Biochemist: The target is a DUF1488 family protein from the Rhizobium/Agrobacterium group, or possibly one domain of it.

Its sequence is: MPLKLKSGFMTSDGDEGRLLMDSGTGDQVVLVTHDALETIANPPRADEFRLQEYVDLFSQIASDKFDRKEFDAVGHIRVTSEDIRTFRSLHAR

The starting design is a 79-residue minibinder: SEENKFRFRLFLREAIQLIKEEPESQEELDEFLEELGGELKELLKDWDEEEKAEAERKFKKFVRIYREDFPYILAERAQ

Predicted starting complex, target first:
């Protein structure tokens, strides 16, 4: 089920991106890690503009993890640099 | 306000997509960023001074960052 973006901003310490997404049955918190933001593009940078720039990609990865029930211990979905590499490998062809 | 924050984020997201697709040189980018500055002033004209100042601070950072990013954007576009 595709998650639908409701809002997004950097965490208060400025280290991770936080997306609030609608699953159709409730809200889902998605955390985009520092490394994901830094490695998704050049130059390496992790900020709100990088989060906004790639929000559609992060949303697709999060939707895939939601369908696979891939949650952390507190029920959030995390998007990591590994997830980005895997996603791009599958879609680069 | 939450609506003001939403409108500003949407303004920046739209600007980012245009920057990634349209300007073909640093000079064209600089012209586009100047145009955005004008559009931003219109967007913010009825905002209270604290919200306006914060949005303008973020926009100055946005301009600096995308001027620095632009050679990389061009390189990715060529691929």
């Amino acid at each position: 089920m595709p998650l639908k973006l409701k809002s997004g901003f950097m965490t208060s310490d400025g280290d991770e991106g936080r997306l609030l997404m609608d699953s159709g049955t409730g809200d889902q918190v998605v955390l985009v890690t520092h490394d994901a933001l830094e490695t998704i593009a050049n130059p390496p940078r992790a900020d709100e503009f990088r989060l906004q720039e790639y929000v559609d990609l992060f949303s697709q990865i999060a939707s895939d993890k939601f369908d696979r029930k891939e949650f952390d211990a507190v029920g959030h979905i995390r998007v990591t640099s590994e997830d980005i590499r895997t996603f791009r490998s599958l879609h680069a062809r | 306000s939450e609506e003001n924050k939403f409108r500003f984020r949407l303004f920046l997201r739209e600007a980012i997509q245009l920057i990634k697709e349209e300007p073909e040189s640093q000079e064209e980018l600089d012209e586009f960023l100047e145009e955005l500055g004008g559009e931003l002033k219109e967007l913010l004209k009825d905002w209270d001074e604290e919200e306006k100042a914060e949005a303008e601070r973020k926009f100055k950072k946005f301009v600096r960052i995308y001027r620095e990013d632009f050679p990389y954007i061009l390189a990715e576009r060529a691929q």

Where on the target does it sit?

Structural biologist: It covers a helical stretch carrying the target's E48, F49, Q52 and E53, along with a loop holding N42, P43 and R45. A strand near the target's N-terminus lies alongside. The binder presents its first and third helices to this surface. Every structure and outcome here is a prediction, with no measured affinity behind it.

Biochemist: What does L12W do in the binder's first helix?

Structural biologist: It is predicted to weaken binding. Leucine rests against the target's F49, as does tryptophan, and the binder's K58 now reaches that ring too. The contacts don't explain the drop, though the bulky indole may fit less comfortably. The starting design remains our baseline, the best design so far.

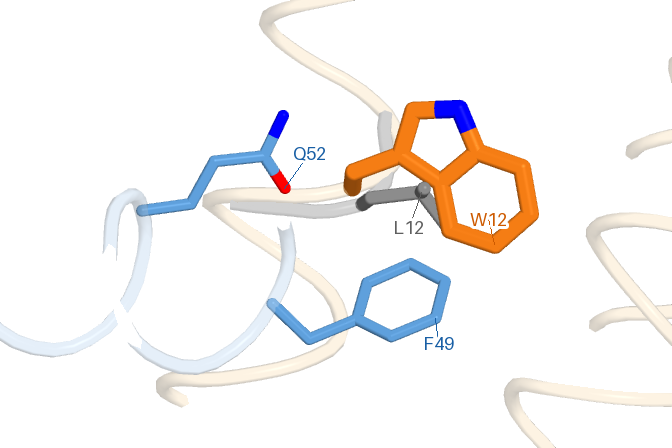
L12W beside target residues F49 and Q52, with the old side chain in gray, the new one in orange and the target's residues in blue. In every panel, a dashed line is a polar contact in that particular model; the discussion ignores those that don't recur across predictions.

Biochemist: And Y66S, in the third helix?

Structural biologist: Predicted affinity falls. Tyrosine lies against the target's E53 and hydrogen-bonds to it, whereas serine makes no lasting contact. The binder's D69 also comes away from the target's P43. Serine has a hydroxyl too, but presumably lacks the reach to use it. Y66 stays.

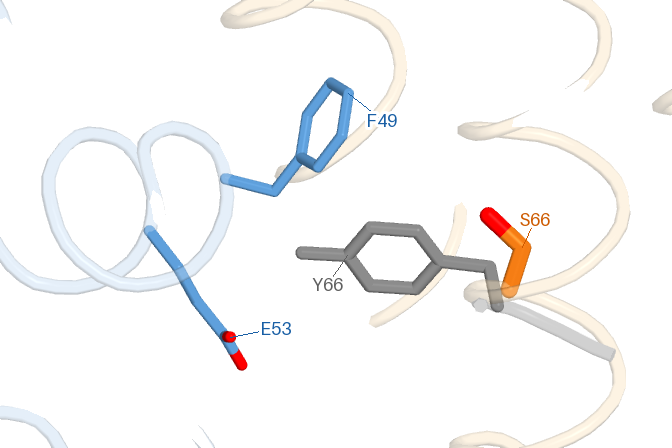
Y66S with the target's F49 and E53.

Biochemist: How does R9Q fare in the first helix?

Structural biologist: The modelled interaction gets stronger. Arginine only grazes the target's S7, G8 and Q52, while glutamine hydrogen-bonds to the G8 backbone and settles against Q52. The shorter, neutral amide seems better placed to meet the strand.

Nearby, the binder's K5 meets the target's F9, and the binder's Q17 hydrogen-bonds to the backbone of target E53. Binder R13 trades a salt bridge with the target's D56 for a hydrogen bond to Q52. R9Q joins the baseline.

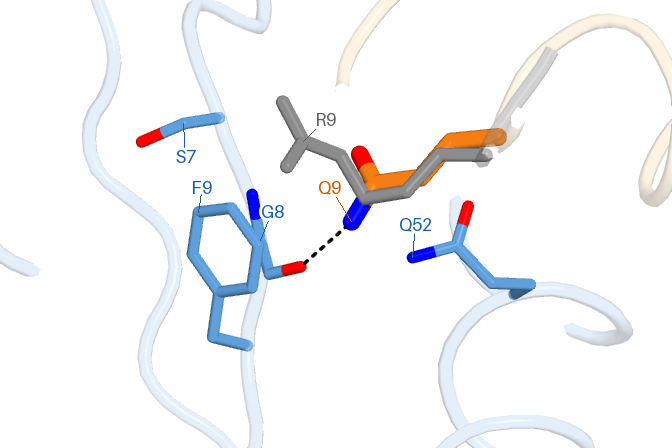
R9Q among target residues S7, G8, F9 and Q52.

Biochemist: What about I65D/Y72M, both in the third helix?

Structural biologist: That design ranks far lower and is dropped. Isoleucine leans on the target's R45 and F49. Aspartate forms a salt bridge with R45, but leaves F49 and sits near the target's negatively charged D47. Methionine keeps the tyrosine's contacts with target N42 and P43.

Among other shifts, the binder's Y66 loses its hydrogen bond to target E53, while its E76 gains one to N42. I suspect the charge at a hydrophobic contact, although the effects of the two substitutions can't be separated.

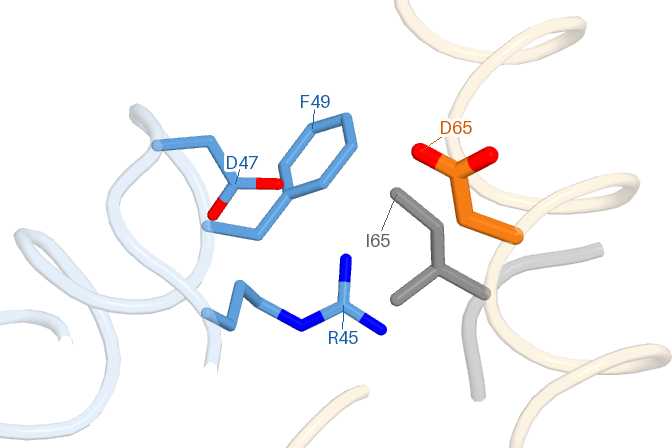
I65D with target residues R45, D47 and F49.

Biochemist: Does K61N, on the same helix, make a difference?

Structural biologist: It is predicted to be tolerated, with no clear change. Lysine and asparagine both touch the target's F49, which suggests that this contact doesn't need a positive charge. The baseline keeps K61.

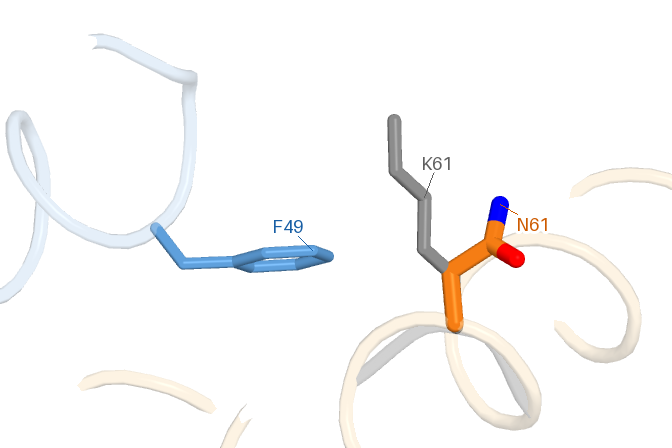
K61N next to the target's F49.

Biochemist: Back in the first helix, what happens with R13N?

Structural biologist: The modelled interaction gets weaker, so R13 stays. Arginine hydrogen-bonds to the target's Q52 and lies across both Q52 and V55, while asparagine hardly reaches Q52. The binder's K5, Q9 and K58 also lose their packing against the target's F9, Q52 and E48, respectively. Length probably matters here, since arginine offers a long aliphatic stem as well as a polar tip.

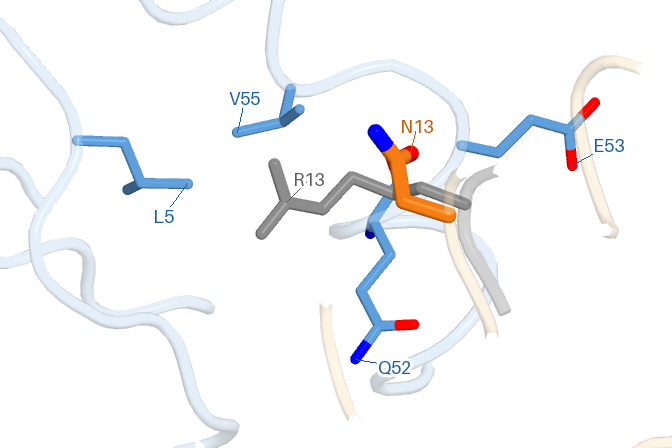
R13N with target residues L5, Q52, E53 and V55.

Biochemist: And K20Y, farther along that helix?

Structural biologist: Predicted affinity falls sharply. Lysine rests on the target's E53, forms a salt bridge with it and hydrogen-bonds to Y54. Tyrosine still touches E53 and hydrogen-bonds to it, but has neither the charge pairing nor the Y54 bond.

The binder's R13 and Q17 lose their hydrogen bonds to the target, although its R13 and D69 gain salt bridges with target D56 and R50. A large, rigid ring may be hard to accommodate without disturbing the neighbours. K20 is retained.

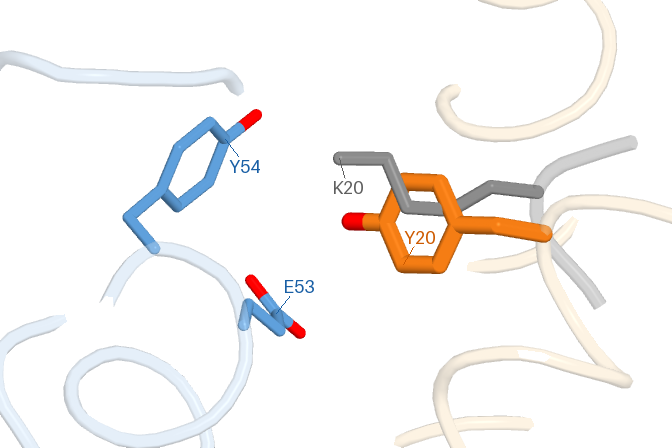
K20Y beside the target's E53 and Y54.

Biochemist: How does the first-helix pair F6D/Q9M compare?

Structural biologist: It ranks about level with the baseline and isn't adopted. Binder position 6 is peripheral, brushing the target's K6 as phenylalanine and its F9 as aspartate. Methionine at position 9 gives up the hydrogen bond to target G8 but nestles against F9 and Q52. Added nonpolar contact may offset the lost bond, though F6D could contribute too.

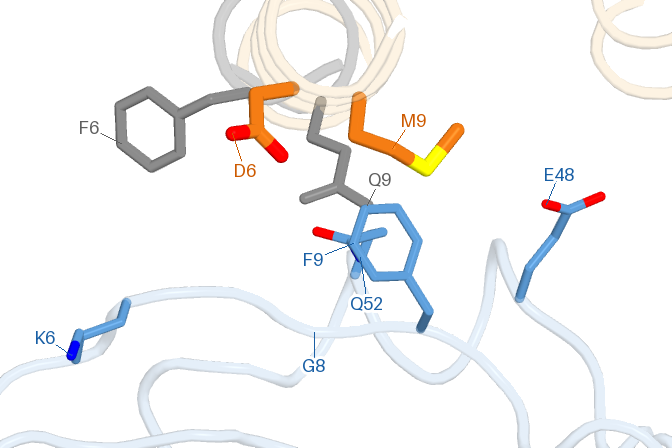
F6D/Q9M with target residues K6, G8, F9, E48 and Q52.

Biochemist: What about I16M/F62L, which spans the first and third helices?

Structural biologist: It is predicted to be severely damaging. Binder position 16 moves from the target's E53 to F49 and Q52, while leucine at 62 touches F49 as phenylalanine does. The binder's Q9 loses its hold on target G8 and Q52, and its K5 leaves target F9. Repacking around F49 may displace the start of the first helix, but neither substitution can be blamed alone. Both are discarded.

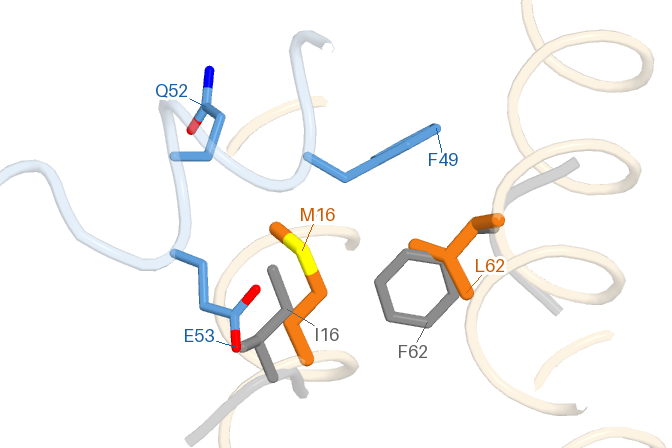
I16M/F62L around the target's F49, Q52 and E53.

Biochemist: What does K20M do?

Structural biologist: It ranks lower, leaving the baseline unchanged. Methionine stays against the target's E53 without lysine's salt bridge or its hydrogen bond to Y54. The binder's Q17 loses its bond to the E53 backbone, while its I16 and Y66 gain packing on target F49 and E53. The polar losses may contribute, but that doesn't establish a need for charge here.

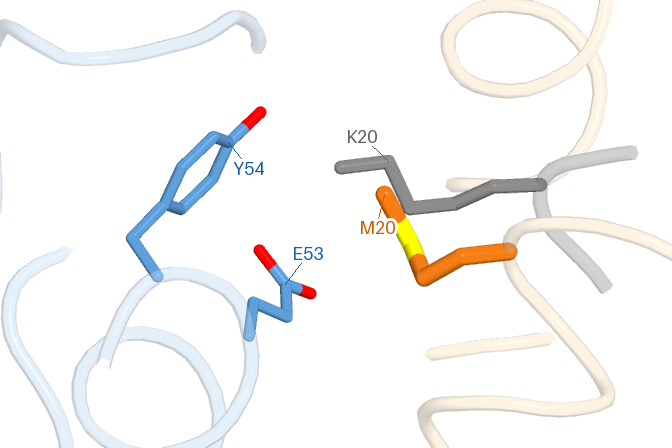
K20M with target residues E53 and Y54.

Biochemist: And K20H/D69Y?

Structural biologist: That pair is predicted to weaken binding and is set aside. Histidine touches and hydrogen-bonds to the target's E53, losing lysine's salt bridge and Y54 bond. In the third helix, tyrosine keeps aspartate's contact with target P43 and replaces a like-charge approach to E53 with packing and a hydrogen bond. However, it forfeits the salt bridge to target R45.

The binder's R13 and Q17 also lose their hydrogen bonds, as with K20Y. That echo hints at a poor fit for rings at position 20, without isolating the cause.

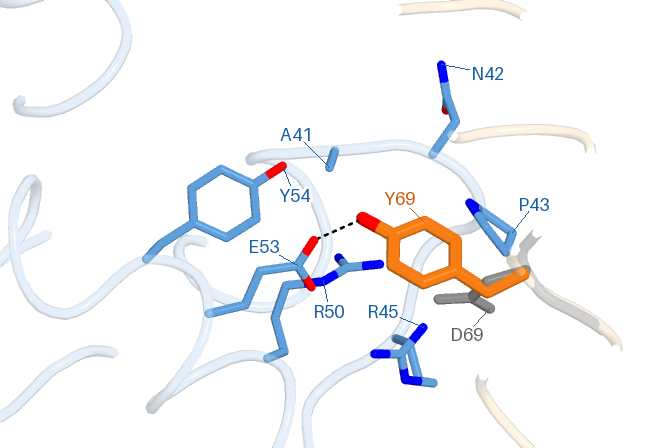
D69Y amid target residues including P43, R45, R50 and E53.

Biochemist: How about K58L in the third helix?

Structural biologist: Predicted affinity falls. Lysine lies along the target's E48 and forms a salt bridge with it, whereas leucine only skims E48 and F49. The binder's K61 takes over the pairing with E48, apparently without making up the loss. A positive side chain seems to suit this acidic spot, and K58 stays.

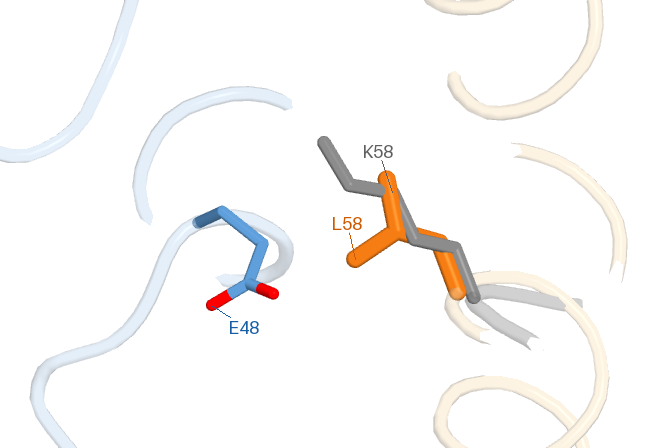
K58L beside the target's E48.

Biochemist: What comes of K5E, near the start of the first helix?

Structural biologist: It is predicted to be advantageous. Both side chains rest against the target's F9, and the binder's K58 stops packing on target E48 while keeping the salt bridge, so the contacts don't account for the gain. Glutamate often suits the N-terminal end of a helix, which might help the binder's own fold. The baseline becomes K5E/R9Q.

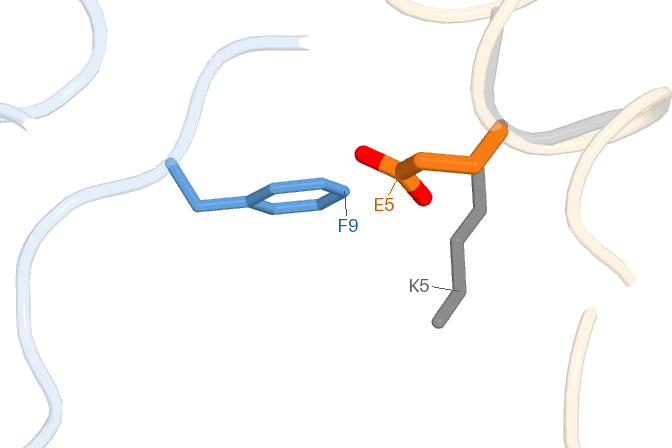
K5E next to the target's F9.

Biochemist: And K58R/I65V in the third helix?

Structural biologist: Together they are predicted to strengthen binding. Arginine preserves the salt bridge to the target's E48, and valine preserves isoleucine's contacts with target R45 and F49. With the same partners before and after, a subtler improvement in fit is plausible, but I can't assign it to either substitution. Both are carried forward.

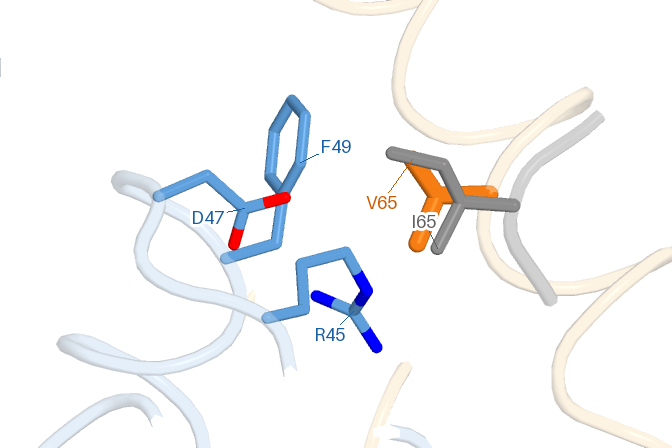
I65V with the target's R45, D47 and F49.

Biochemist: From there, what does R58N/Y66R do?

Structural biologist: The modelled interaction gets much weaker. Asparagine loses the salt bridge and scarcely meets the target's E48 or F49. Arginine at 66 forms a salt bridge with target E53 in place of tyrosine's packing and hydrogen bond. The binder's D69 leaves target P43, as it does with Y66S, and its Q9 loses a hydrogen bond that it makes to target Q52 in the baseline.

Given the earlier single substitutions at 58 and 66, both changes may cost something. Neither is kept.

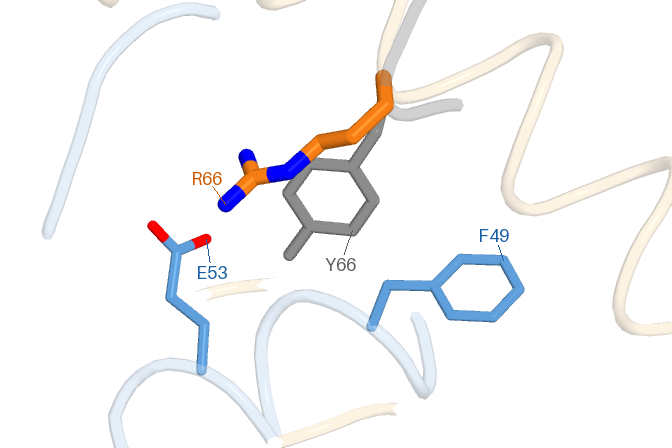
Y66R beside target residues F49 and E53.

Biochemist: What about Y72F, toward the end of that helix?

Structural biologist: Predicted affinity is essentially unchanged. Either ring sits against the target's N42 and P43, so the hydroxyl appears dispensable at this loop. Y72 remains in the baseline.

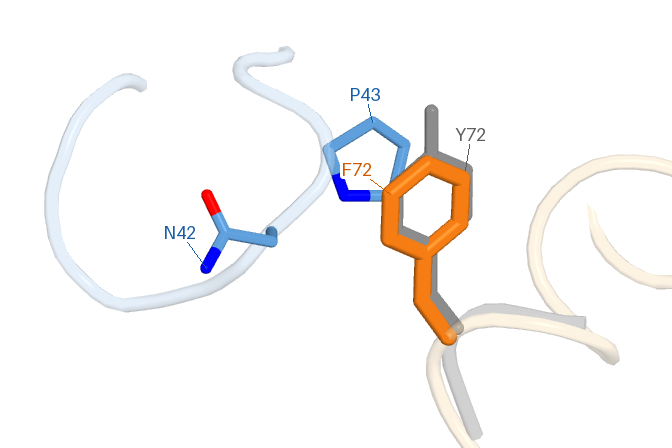
Y72F with the target's N42 and P43.

Biochemist: How does E5P/Q9S turn out?

Structural biologist: It is predicted to be damaging. Proline loses glutamate's contact with the target's F9. Serine only brushes target Q52, where glutamine touches and hydrogen-bonds to both G8 and Q52. The binder's Y66 gains contact with target F49, and its D69 a salt bridge with target R50. Serine may be too short, and proline may distort the helix, but their shares are unresolved. The baseline stands.

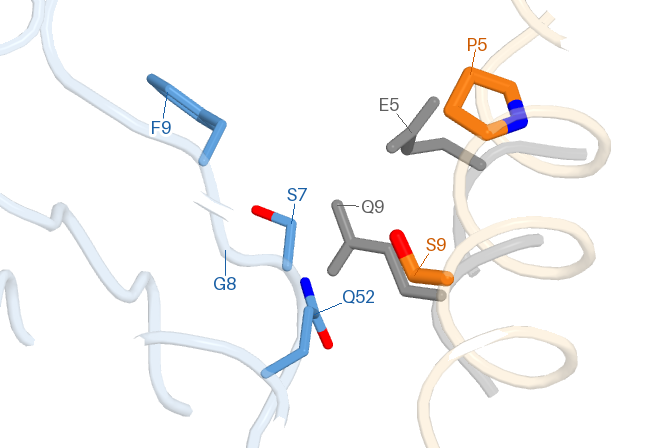
E5P/Q9S with target residues S7, G8, F9 and Q52.

Biochemist: And K20I?

Structural biologist: It is predicted to be tolerated, ranking about the same, so lysine stays. Isoleucine keeps the packing against the target's E53 without the salt bridge, which suggests that the charge is dispensable in this baseline. The contacts don't explain why methionine does worse, and that comparison involves an earlier baseline.

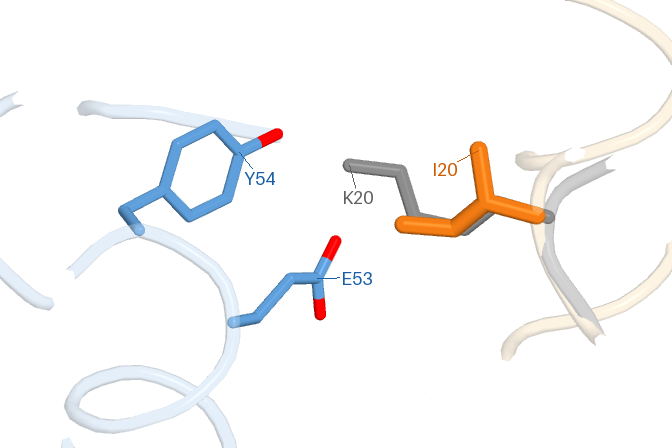
K20I beside target residues E53 and Y54.

Biochemist: Which design ranks highest overall?

Structural biologist: K5E/R9Q/K58R/I65V, which ranks far higher than the start and has a confidently predicted interface.

Its sequence is: SEENEFRFQLFLREAIQLIKEEPESQEELDEFLEELGGELKELLKDWDEEEKAEAERRFKKFVRVYREDFPYILAERAQ

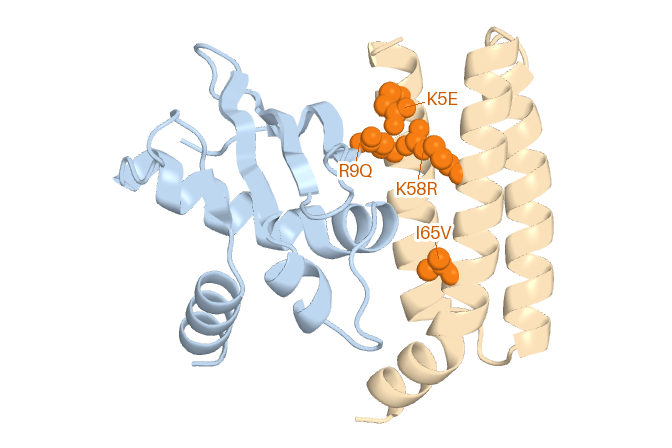
The whole final complex, with the target in pale blue, the binder in pale orange and the side chains that differ from the start as orange spheres.

Biochemist: So what does this target want from a binder?

Structural biologist: The predictions favor nonpolar packing around the target's F49, supplied by the binder's L12, F62 and V65, with lysine or asparagine at 61. Around that patch, they favor a long positive side chain at 58 for target E48, tyrosine at 66 for target E53, and arginine at 13 for target Q52 and V55.

Toward the target's strand, glutamine at binder position 9 reaches the G8 backbone, with methionine a possible alternative, and glutamate is preferred to lysine at 5. At the target's loop, binder D69 pairs with R45, and either tyrosine or phenylalanine at 72 covers N42 and P43. Binder I16 and K20 also rest on target E53, with isoleucine acceptable at 20.

The predictions argue against tryptophan at 12, short polar residues at 13 or 66, tyrosine or methionine at 20, and leucine at 58. More tentatively, because the evidence comes from pairs, they also disfavor aspartate at 65, histidine at 20 with tyrosine at 69, I16M/F62L and E5P/Q9S. A new salt bridge is no guarantee of higher predicted affinity, especially where it replaces existing packing.